# Mutations in a nanobody designed against GreA

The target was transcription elongation factor GreA from Clostridia.

Target sequence: MAKKAYELTYSGLNELHAELEERKTKIAAEIAERLKQAREFGDISENSEFEEATQAKVDNEIRIHEIETILKNATVIEEKRVSKTRVSLGGQVSLRDEETGEEETYLIVGIQEEDIFNGKLSNESPVGSTLIGKQKGQVVEVKTPSGMLKYKIMDISLPKGVHNNDN

Starting nanobody, numbered sequentially rather than by an antibody scheme: QVQLQESGGGLVQPGGSLRLSCAASGSIDSLVVIGWYRQVPGKERELVATIFSTGSTIFADSARGRFTISRGNAKNTVYLQMNNLKPEDTAVYYCWSVSYINYNVKTWGQGTQVTVSS

In silico complex, binder last:
Amino acid sequence: MAKKAYELTYSGLNELHAELEERKTKIAAEIAERLKQAREFGDISENSEFEEATQAKVDNEIRIHEIETILKNATVIEEKRVSKTRVSLGGQVSLRDEETGEEETYLIVGIQEEDIFNGKLSNESPVGSTLIGKQKGQVVEVKTPSGMLKYKIMDISLPKGVHNNDN
Amino acid sequence: QVQLQESGGGLVQPGGSLRLSCAASGSIDSLVVIGWYRQVPGKERELVATIFSTGSTIFADSARGRFTISRGNAKNTVYLQMNNLKPEDTAVYYCWSVSYINYNVKTWGQGTQVTVSS
Repeated sequence: MAKKAYELTYSGLNELHAELEERKTKIAAEIAERLKQAREFGDISENSEFEEATQAKVDNEIRIHEIETILKNATVIEEKRVSKTRVSLGGQVSLRDEETGEEETYLIVGIQEEDIFNGKLSNESPVGSTLIGKQKGQVVEVKTPSGMLKYKIMDISLPKGVHNNDN
Repeated sequence: QVQLQESGGGLVQPGGSLRLSCAASGSIDSLVVIGWYRQVPGKERELVATIFSTGSTIFADSARGRFTISRGNAKNTVYLQMNNLKPEDTAVYYCWSVSYINYNVKTWGQGTQVTVSS
């Protein structure tokens, strides 16, 4: 009977496996060396480093157990990745109006979340749909009921709280 | 909450042996570590020996080579076998443990006296 379900991304899973390996090898060896060296201390304080090293082993064993429990009960989910190089749903884009020089930053959202006055631009709008897939430095022209708009993509970034990826 | 009860202390001559027992109120499989401290009057408690749930053991230098620690066949008992006892081993011996569930709290037994004297 499962006690607790954990949901992990692949990057989260890899991080826990790496920590587990480090704790079972490198950290365990460092603690063993601390215990060996603690036996060389003098009278009055001879046991304080020994007891600290013993506590470090206790703490390491607790963390190893926690990680093993998580990994045993984990379900792997795919993490969504927001591009830093091309405009995509869920990403931020900074635009410069090429007629006025005004710059604005928008979060690209679905049609139900569009709120232009609060900086949320739908990927299904005339402007948003034209921006999808474009890169920094590109100039886009958008035909709207009120005329032609011309924008330059100044930057593409991740909004706060979205997974930062180096992979 | 696990409760710990020591037994097996007593008076012994130098060079003798004693076997201390620590009985836990529940299974010791739920414990990260269980083992022994001792306290000589006028001094702080000092760690003597431990056994971890993994089977790994740690001994203070004063105990290494003379003492062994083991788990009993019943899953609620740990033993400290003390051989070649010396007068400086005279102390109150305390069983202690840390559990995986409430790991911020060390649990202690009441202690058992060991006296090594001719």

Every structure and effect on binding described here is a computed prediction, presumably a reasonable guess, and none was measured.

## 1. V32Q

The V32Q variant ranked far lower than the starting sequence, which remained the parent. In CDR1 of the binder, V32 had rested against the target's V58 and I62, whereas glutamine left the complex without a reliable pose. A longer, polar side chain probably suited this hydrophobic patch poorly.

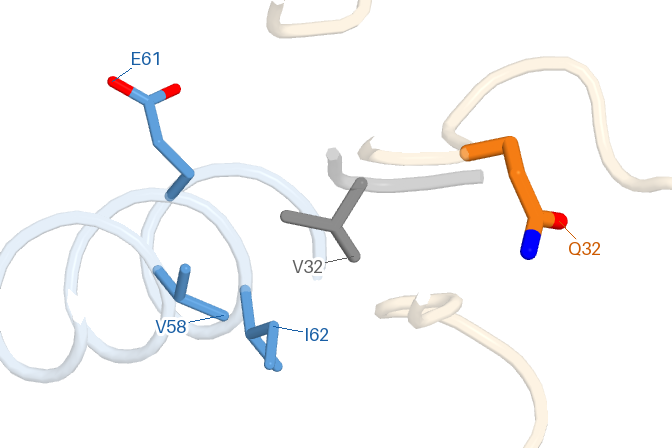
V32Q laid onto the parent's pose, with the old side chain in gray, the new one in orange, and target V58, E61 and I62 in blue. Dashes in these pictures mark polar contacts in a single prediction; the text follows the consensus of the predictions, so the two can differ.

## 2. Y100F

Y100F strengthened the modelled interaction, and this variant became the parent sequence. The CDR3 tyrosine had lain against target H65, and phenylalanine kept that contact while also reaching target I62. Removing the hydroxyl may have let the ring settle closer to the nonpolar surface. The gain came despite the loss of a backbone hydrogen bond between binder F59 and target R39.

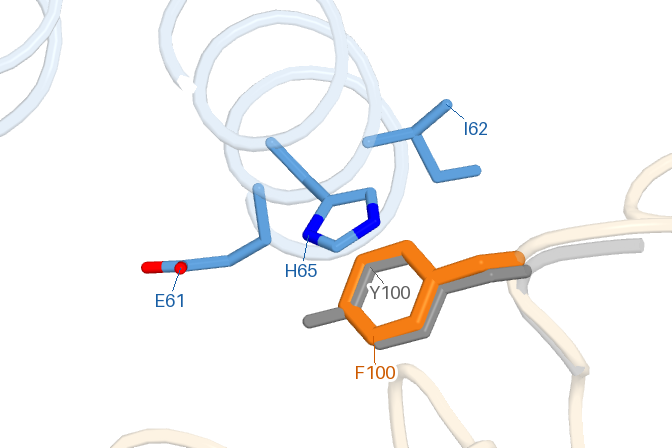
Y100F beside target E61, I62 and H65.

## 3. I58V

With I58V the ranking was essentially unchanged, so the parent was kept. Valine is one carbon smaller than isoleucine, yet at this CDR2 position it met the same target residues, L35, F50 and K57. The extra carbon apparently contributed little.

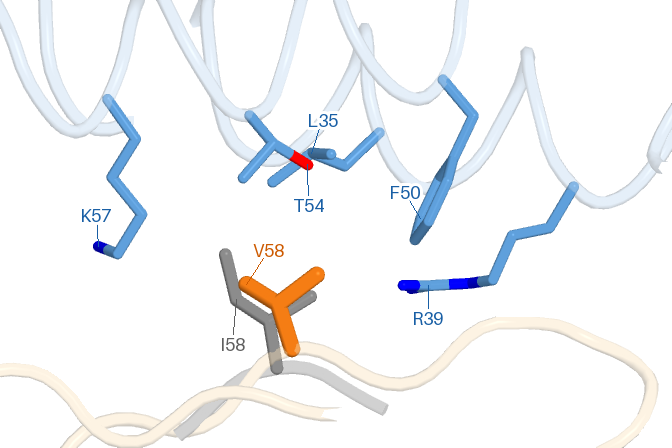
I58V among target L35, R39, F50, T54 and K57.

## 4. T54H

The binder mutation T54H ranked about level with the parent and was not carried forward. Threonine in CDR2 had only grazed target E61, while histidine formed a hydrogen bond with it. Such a bond can bring little net benefit, because both partners give up bonds to water to make it.

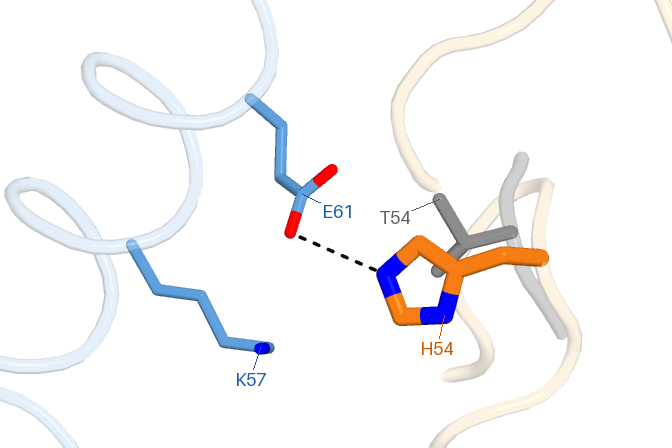
T54H near target K57 and E61.

## 5. F52W

F52W weakened the modelled interaction and was dropped. F52, in the binder's CDR2, had packed against target K57, V58 and E61, but the tryptophan variant could not be placed with confidence. Lysine and glutamate have nonpolar stems that can cradle a ring, and the larger indole may not have fitted between them.

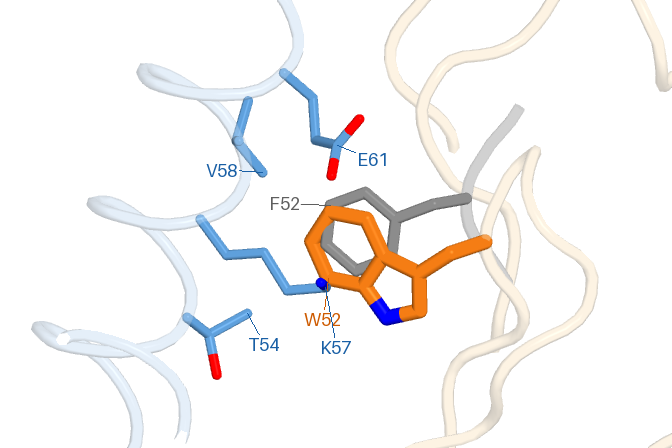
F52W with target T54, K57, V58 and E61.

## 6. V32Q

Repeated in the parent carrying F100, V32Q again ranked far lower and was discarded. Valine's packing against target V58 and I62 once more gave way to an uncertain pose. The added contact from binder F100 evidently could not make up for glutamine here.

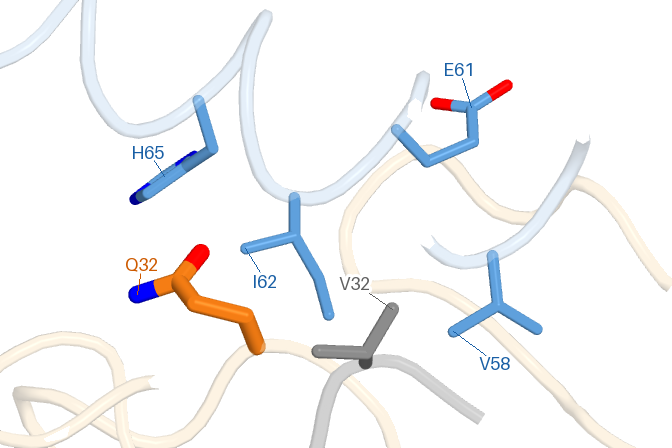
V32Q with target V58, E61, I62 and H65.

## 7. F100W

The F100W variant ranked lower, so phenylalanine stayed. Its ring had contacted target I62 and H65, and no dependable arrangement emerged with tryptophan. Being aromatic was therefore not enough, and the bulkier double ring was plausibly the wrong shape for the site.

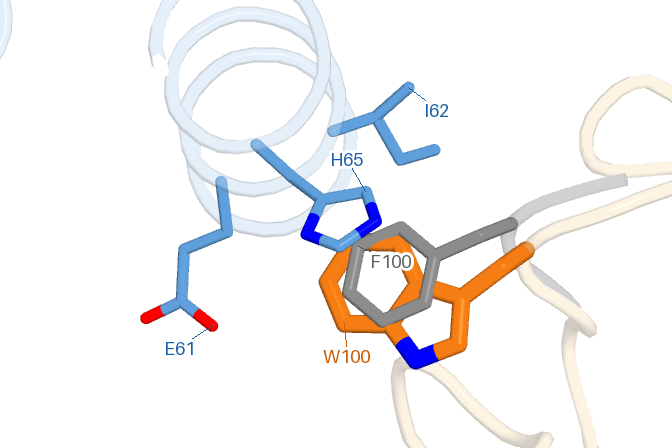
F100W next to target E61, I62 and H65.

## 8. F59Y

F59Y made no appreciable difference to the modelled interaction and was not retained. Both versions of this CDR2 residue merely brushed target R39 and F50. At the margin of the interface, an added hydroxyl probably had little to gain or disturb.

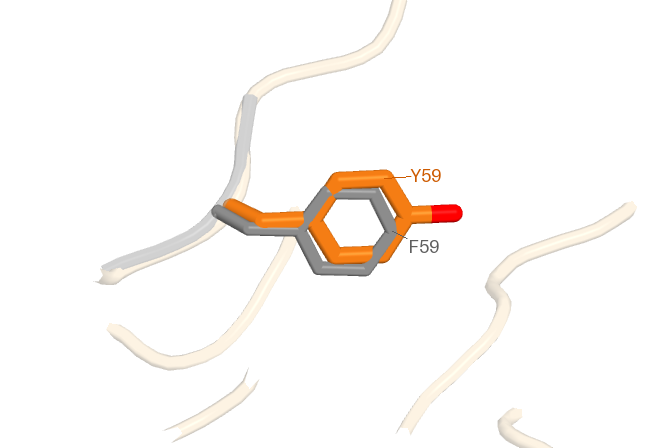
F59Y, with no target residue close enough to be drawn.

## 9. F100L

With F100L the modelled interaction became much weaker, and the parent stood. The ring's contacts with target I62 and H65 were replaced by a pose too uncertain to interpret. Leucine is also hydrophobic, but it is shorter and branched, which suggested that the reach and flat face of phenylalanine mattered.

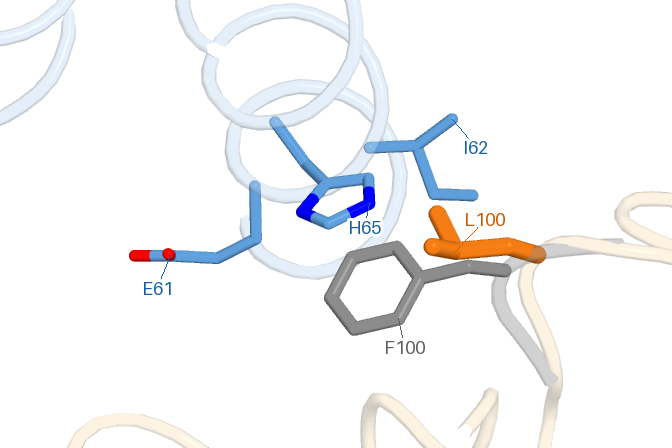
F100L laid onto the parent's pose, with target E61, I62 and H65.

## 10. Y103F

Y103F ranked below the parent and was set aside. The CDR3 tyrosine had leaned on target I62, whereas phenylalanine made no consistent contact. Binder L47, in the framework, also lost its packing and backbone hydrogen bond with target E51, hinting at a change in how the binder sat. The same hydroxyl removal had helped at position 100, so its effect depended on the surroundings.

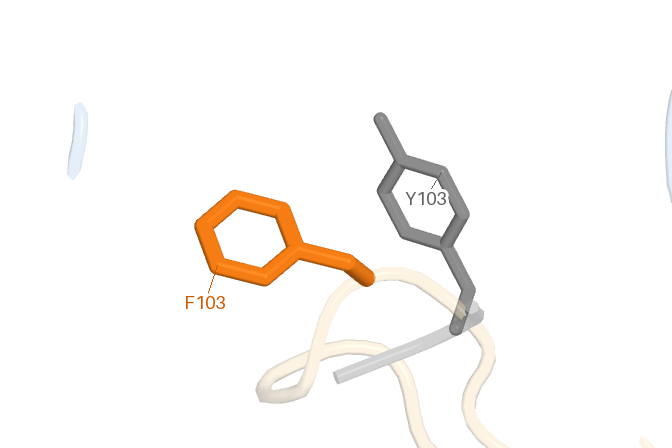
Y103F, with the parent laid onto the new pose and no target residue near enough to be drawn.

## 11. F52M

The F52M variant ranked far lower and was not adopted. Phenylalanine had spanned target K57, V58 and E61, but methionine yielded no trustworthy placement. A flexible chain, although nonpolar, probably could not replace the broad, rigid surface of the ring.

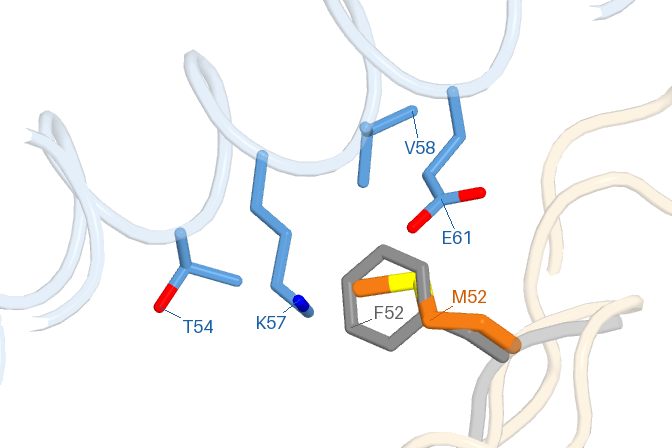
F52M beside target T54, K57, V58 and E61.

## 12. F100M

F100M gave a weaker modelled interaction, leaving the parent in place. Methionine still touched target H65 but no longer reached I62, consistent with a phenyl ring covering this site better.

Elsewhere, packing was lost between binder L47 and target E51, and between binder A60 and target F50. Binder I58 gained contact with target T54, while binder D61 came near the similarly charged target E46. The penalty may thus have been spread across the interface.

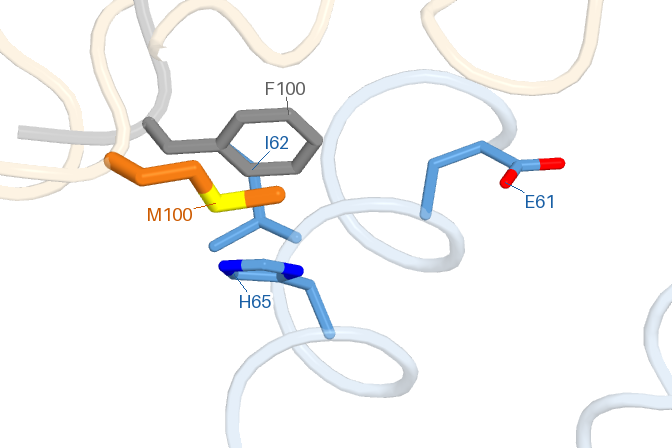
F100M with target E61, I62 and H65.

## 13. F52Y

F52Y greatly weakened the modelled interaction, and the parent was kept. Adding only a hydroxyl to the ring that had lain on target K57, V58 and E61 left no well-defined pose. The hydroxyl may have been crowded, or buried without a partner, though no contacts were available to confirm either explanation.

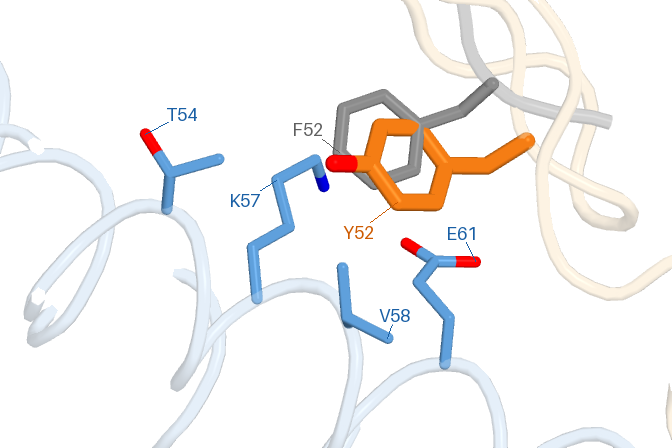
F52Y near target T54, K57, V58 and E61.

## 14. V32I

The V32I variant ranked lower and was dropped. Isoleucine met target H65 instead of V58 and I62, and the binder shifted. Binder V33 left target V58, and binder L47 lost its packing on target F50 and its backbone hydrogen bond to target E51.

In the new pose, binder Y37 hydrogen-bonded to target Q55 and binder T54 touched target H65, but binder E46 approached the negative charge of target E51. Position 32 seemed to require small size as well as nonpolar character.

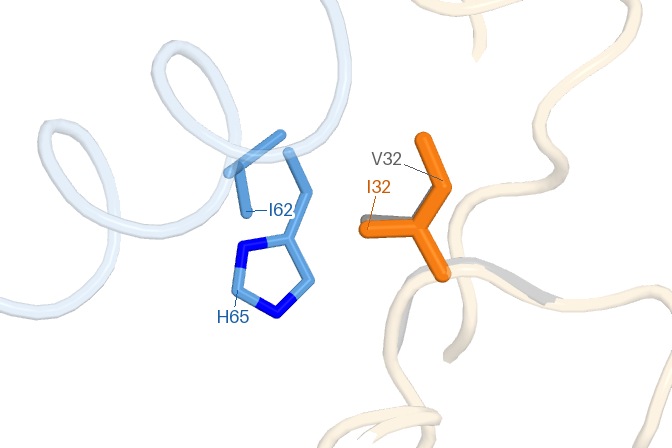
V32I, with the parent laid onto the new pose, beside target I62 and H65.

## 15. I58D

I58D made the modelled interaction much stronger, and it joined Y100F in the parent sequence. Isoleucine had packed against target L35, F50 and K57. Aspartate gave up L35, kept F50 and formed salt bridges with target R39 and K57. Nearby, binder S56 gained a hydrogen bond to target K57.

The old packing contacts had made this look like a hydrophobic site, but basic target residues lay within reach. A carboxylate could pair with them as neither isoleucine nor valine could, which probably explained the gain.

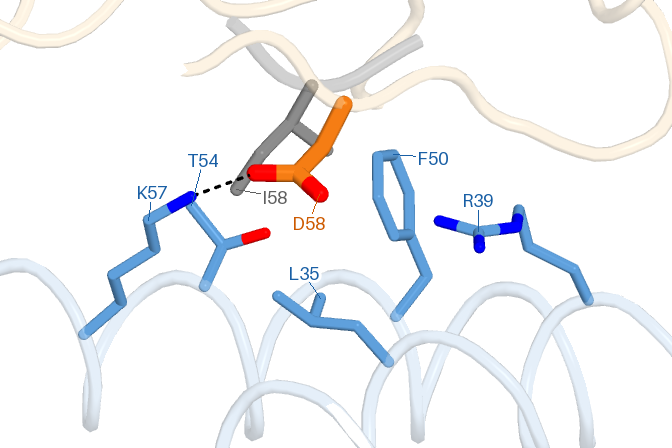
I58D among target L35, R39, F50, T54 and K57.

## 16. Y103K

Y103K ranked about the same as the new parent, which was retained. In that parent, Y103 touched target I62 and hydrogen-bonded to target E66, whereas lysine held no steady contact. The contacts did not explain why this loss was tolerated when Y103F, in the previous parent, had ranked lower.

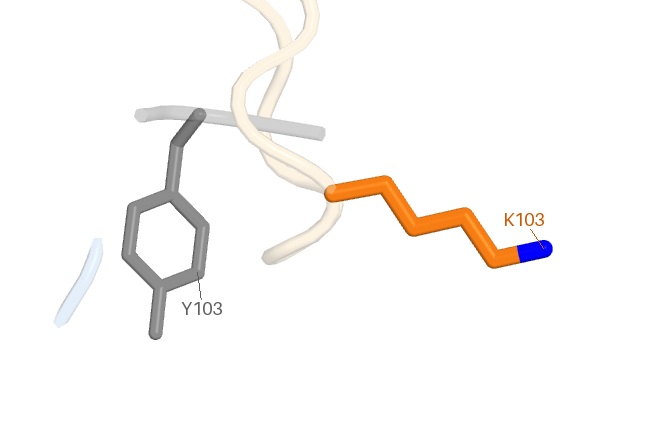
Y103K, with the parent laid onto the new pose and no target residue close enough to be drawn.

## 17. F52D

With F52D the variant ranked far lower and was discarded. Aspartate packed against target K57 and formed a salt bridge with it, but lost the ring's contacts with target V58 and E61. Binder D61 also came into contact with target E46. The new charge pair apparently could not repay the lost packing, in contrast to the exchange at binder position 58.

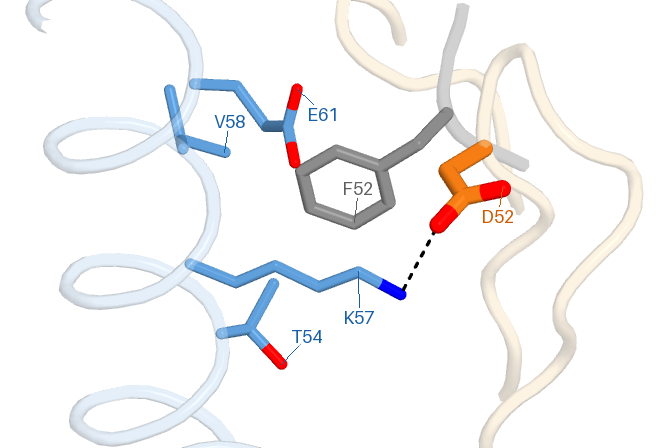
F52D with target T54, K57, V58 and E61.

## 18. F100S

F100S left the modelled interaction much weaker and was not kept. Serine touched target H65 and hydrogen-bonded to it, but did not reach target I62. A small polar group seemed a poor substitute for a ring covering both residues.

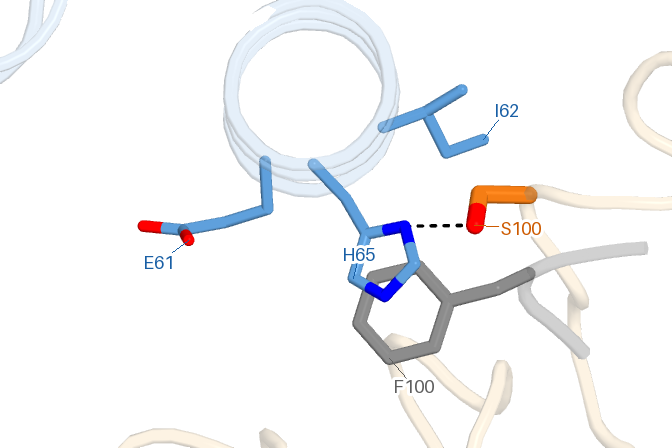
F100S beside target E61, I62 and H65.

## The final sequence

The best design carried Y100F and I58D and ranked far higher than the start. Its interface, lying mostly on target helices, was predicted with moderate confidence.

Final sequence: QVQLQESGGGLVQPGGSLRLSCAASGSIDSLVVIGWYRQVPGKERELVATIFSTGSTDFADSARGRFTISRGNAKNTVYLQMNNLKPEDTAVYYCWSVSFINYNVKTWGQGTQVTVSS

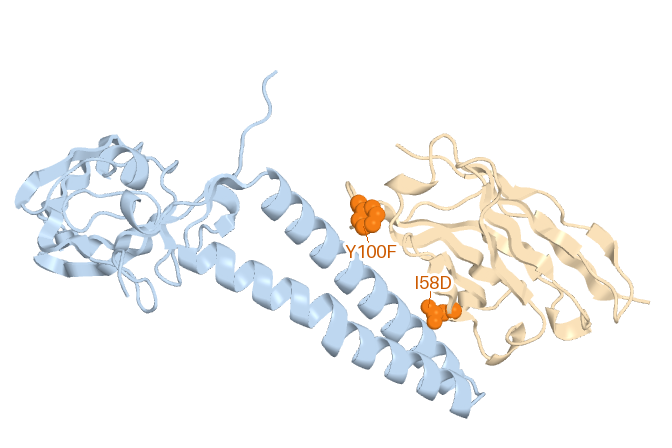
The whole final complex, with the target in pale blue, the binder in pale orange, and the side chains changed by I58D and Y100F as orange spheres.

## What the predictions favored for GreA

The predictions favored a negative charge at binder position 58, facing target R39 and K57, together with closely fitted nonpolar side chains along the target helix from K57 to H65. Of the residues tried, valine did best at binder position 32, against target V58 and I62. Phenylalanine did best both at binder position 52, across target K57, V58 and E61, and at position 100, across target I62 and H65. Binder V33, L47, A60 and V98 added packing, although their importance was not tested.

The changes to avoid were larger or polar side chains at binder position 32, and bulkier, hydroxylated or non-aromatic replacements for the rings at 52 and 100. A new hydrogen bond or salt bridge did not compensate for losing either ring. At binder position 103, tyrosine was favored over phenylalanine and lysine was tolerated, while the mutations tried at 54 and 59 made little predicted difference.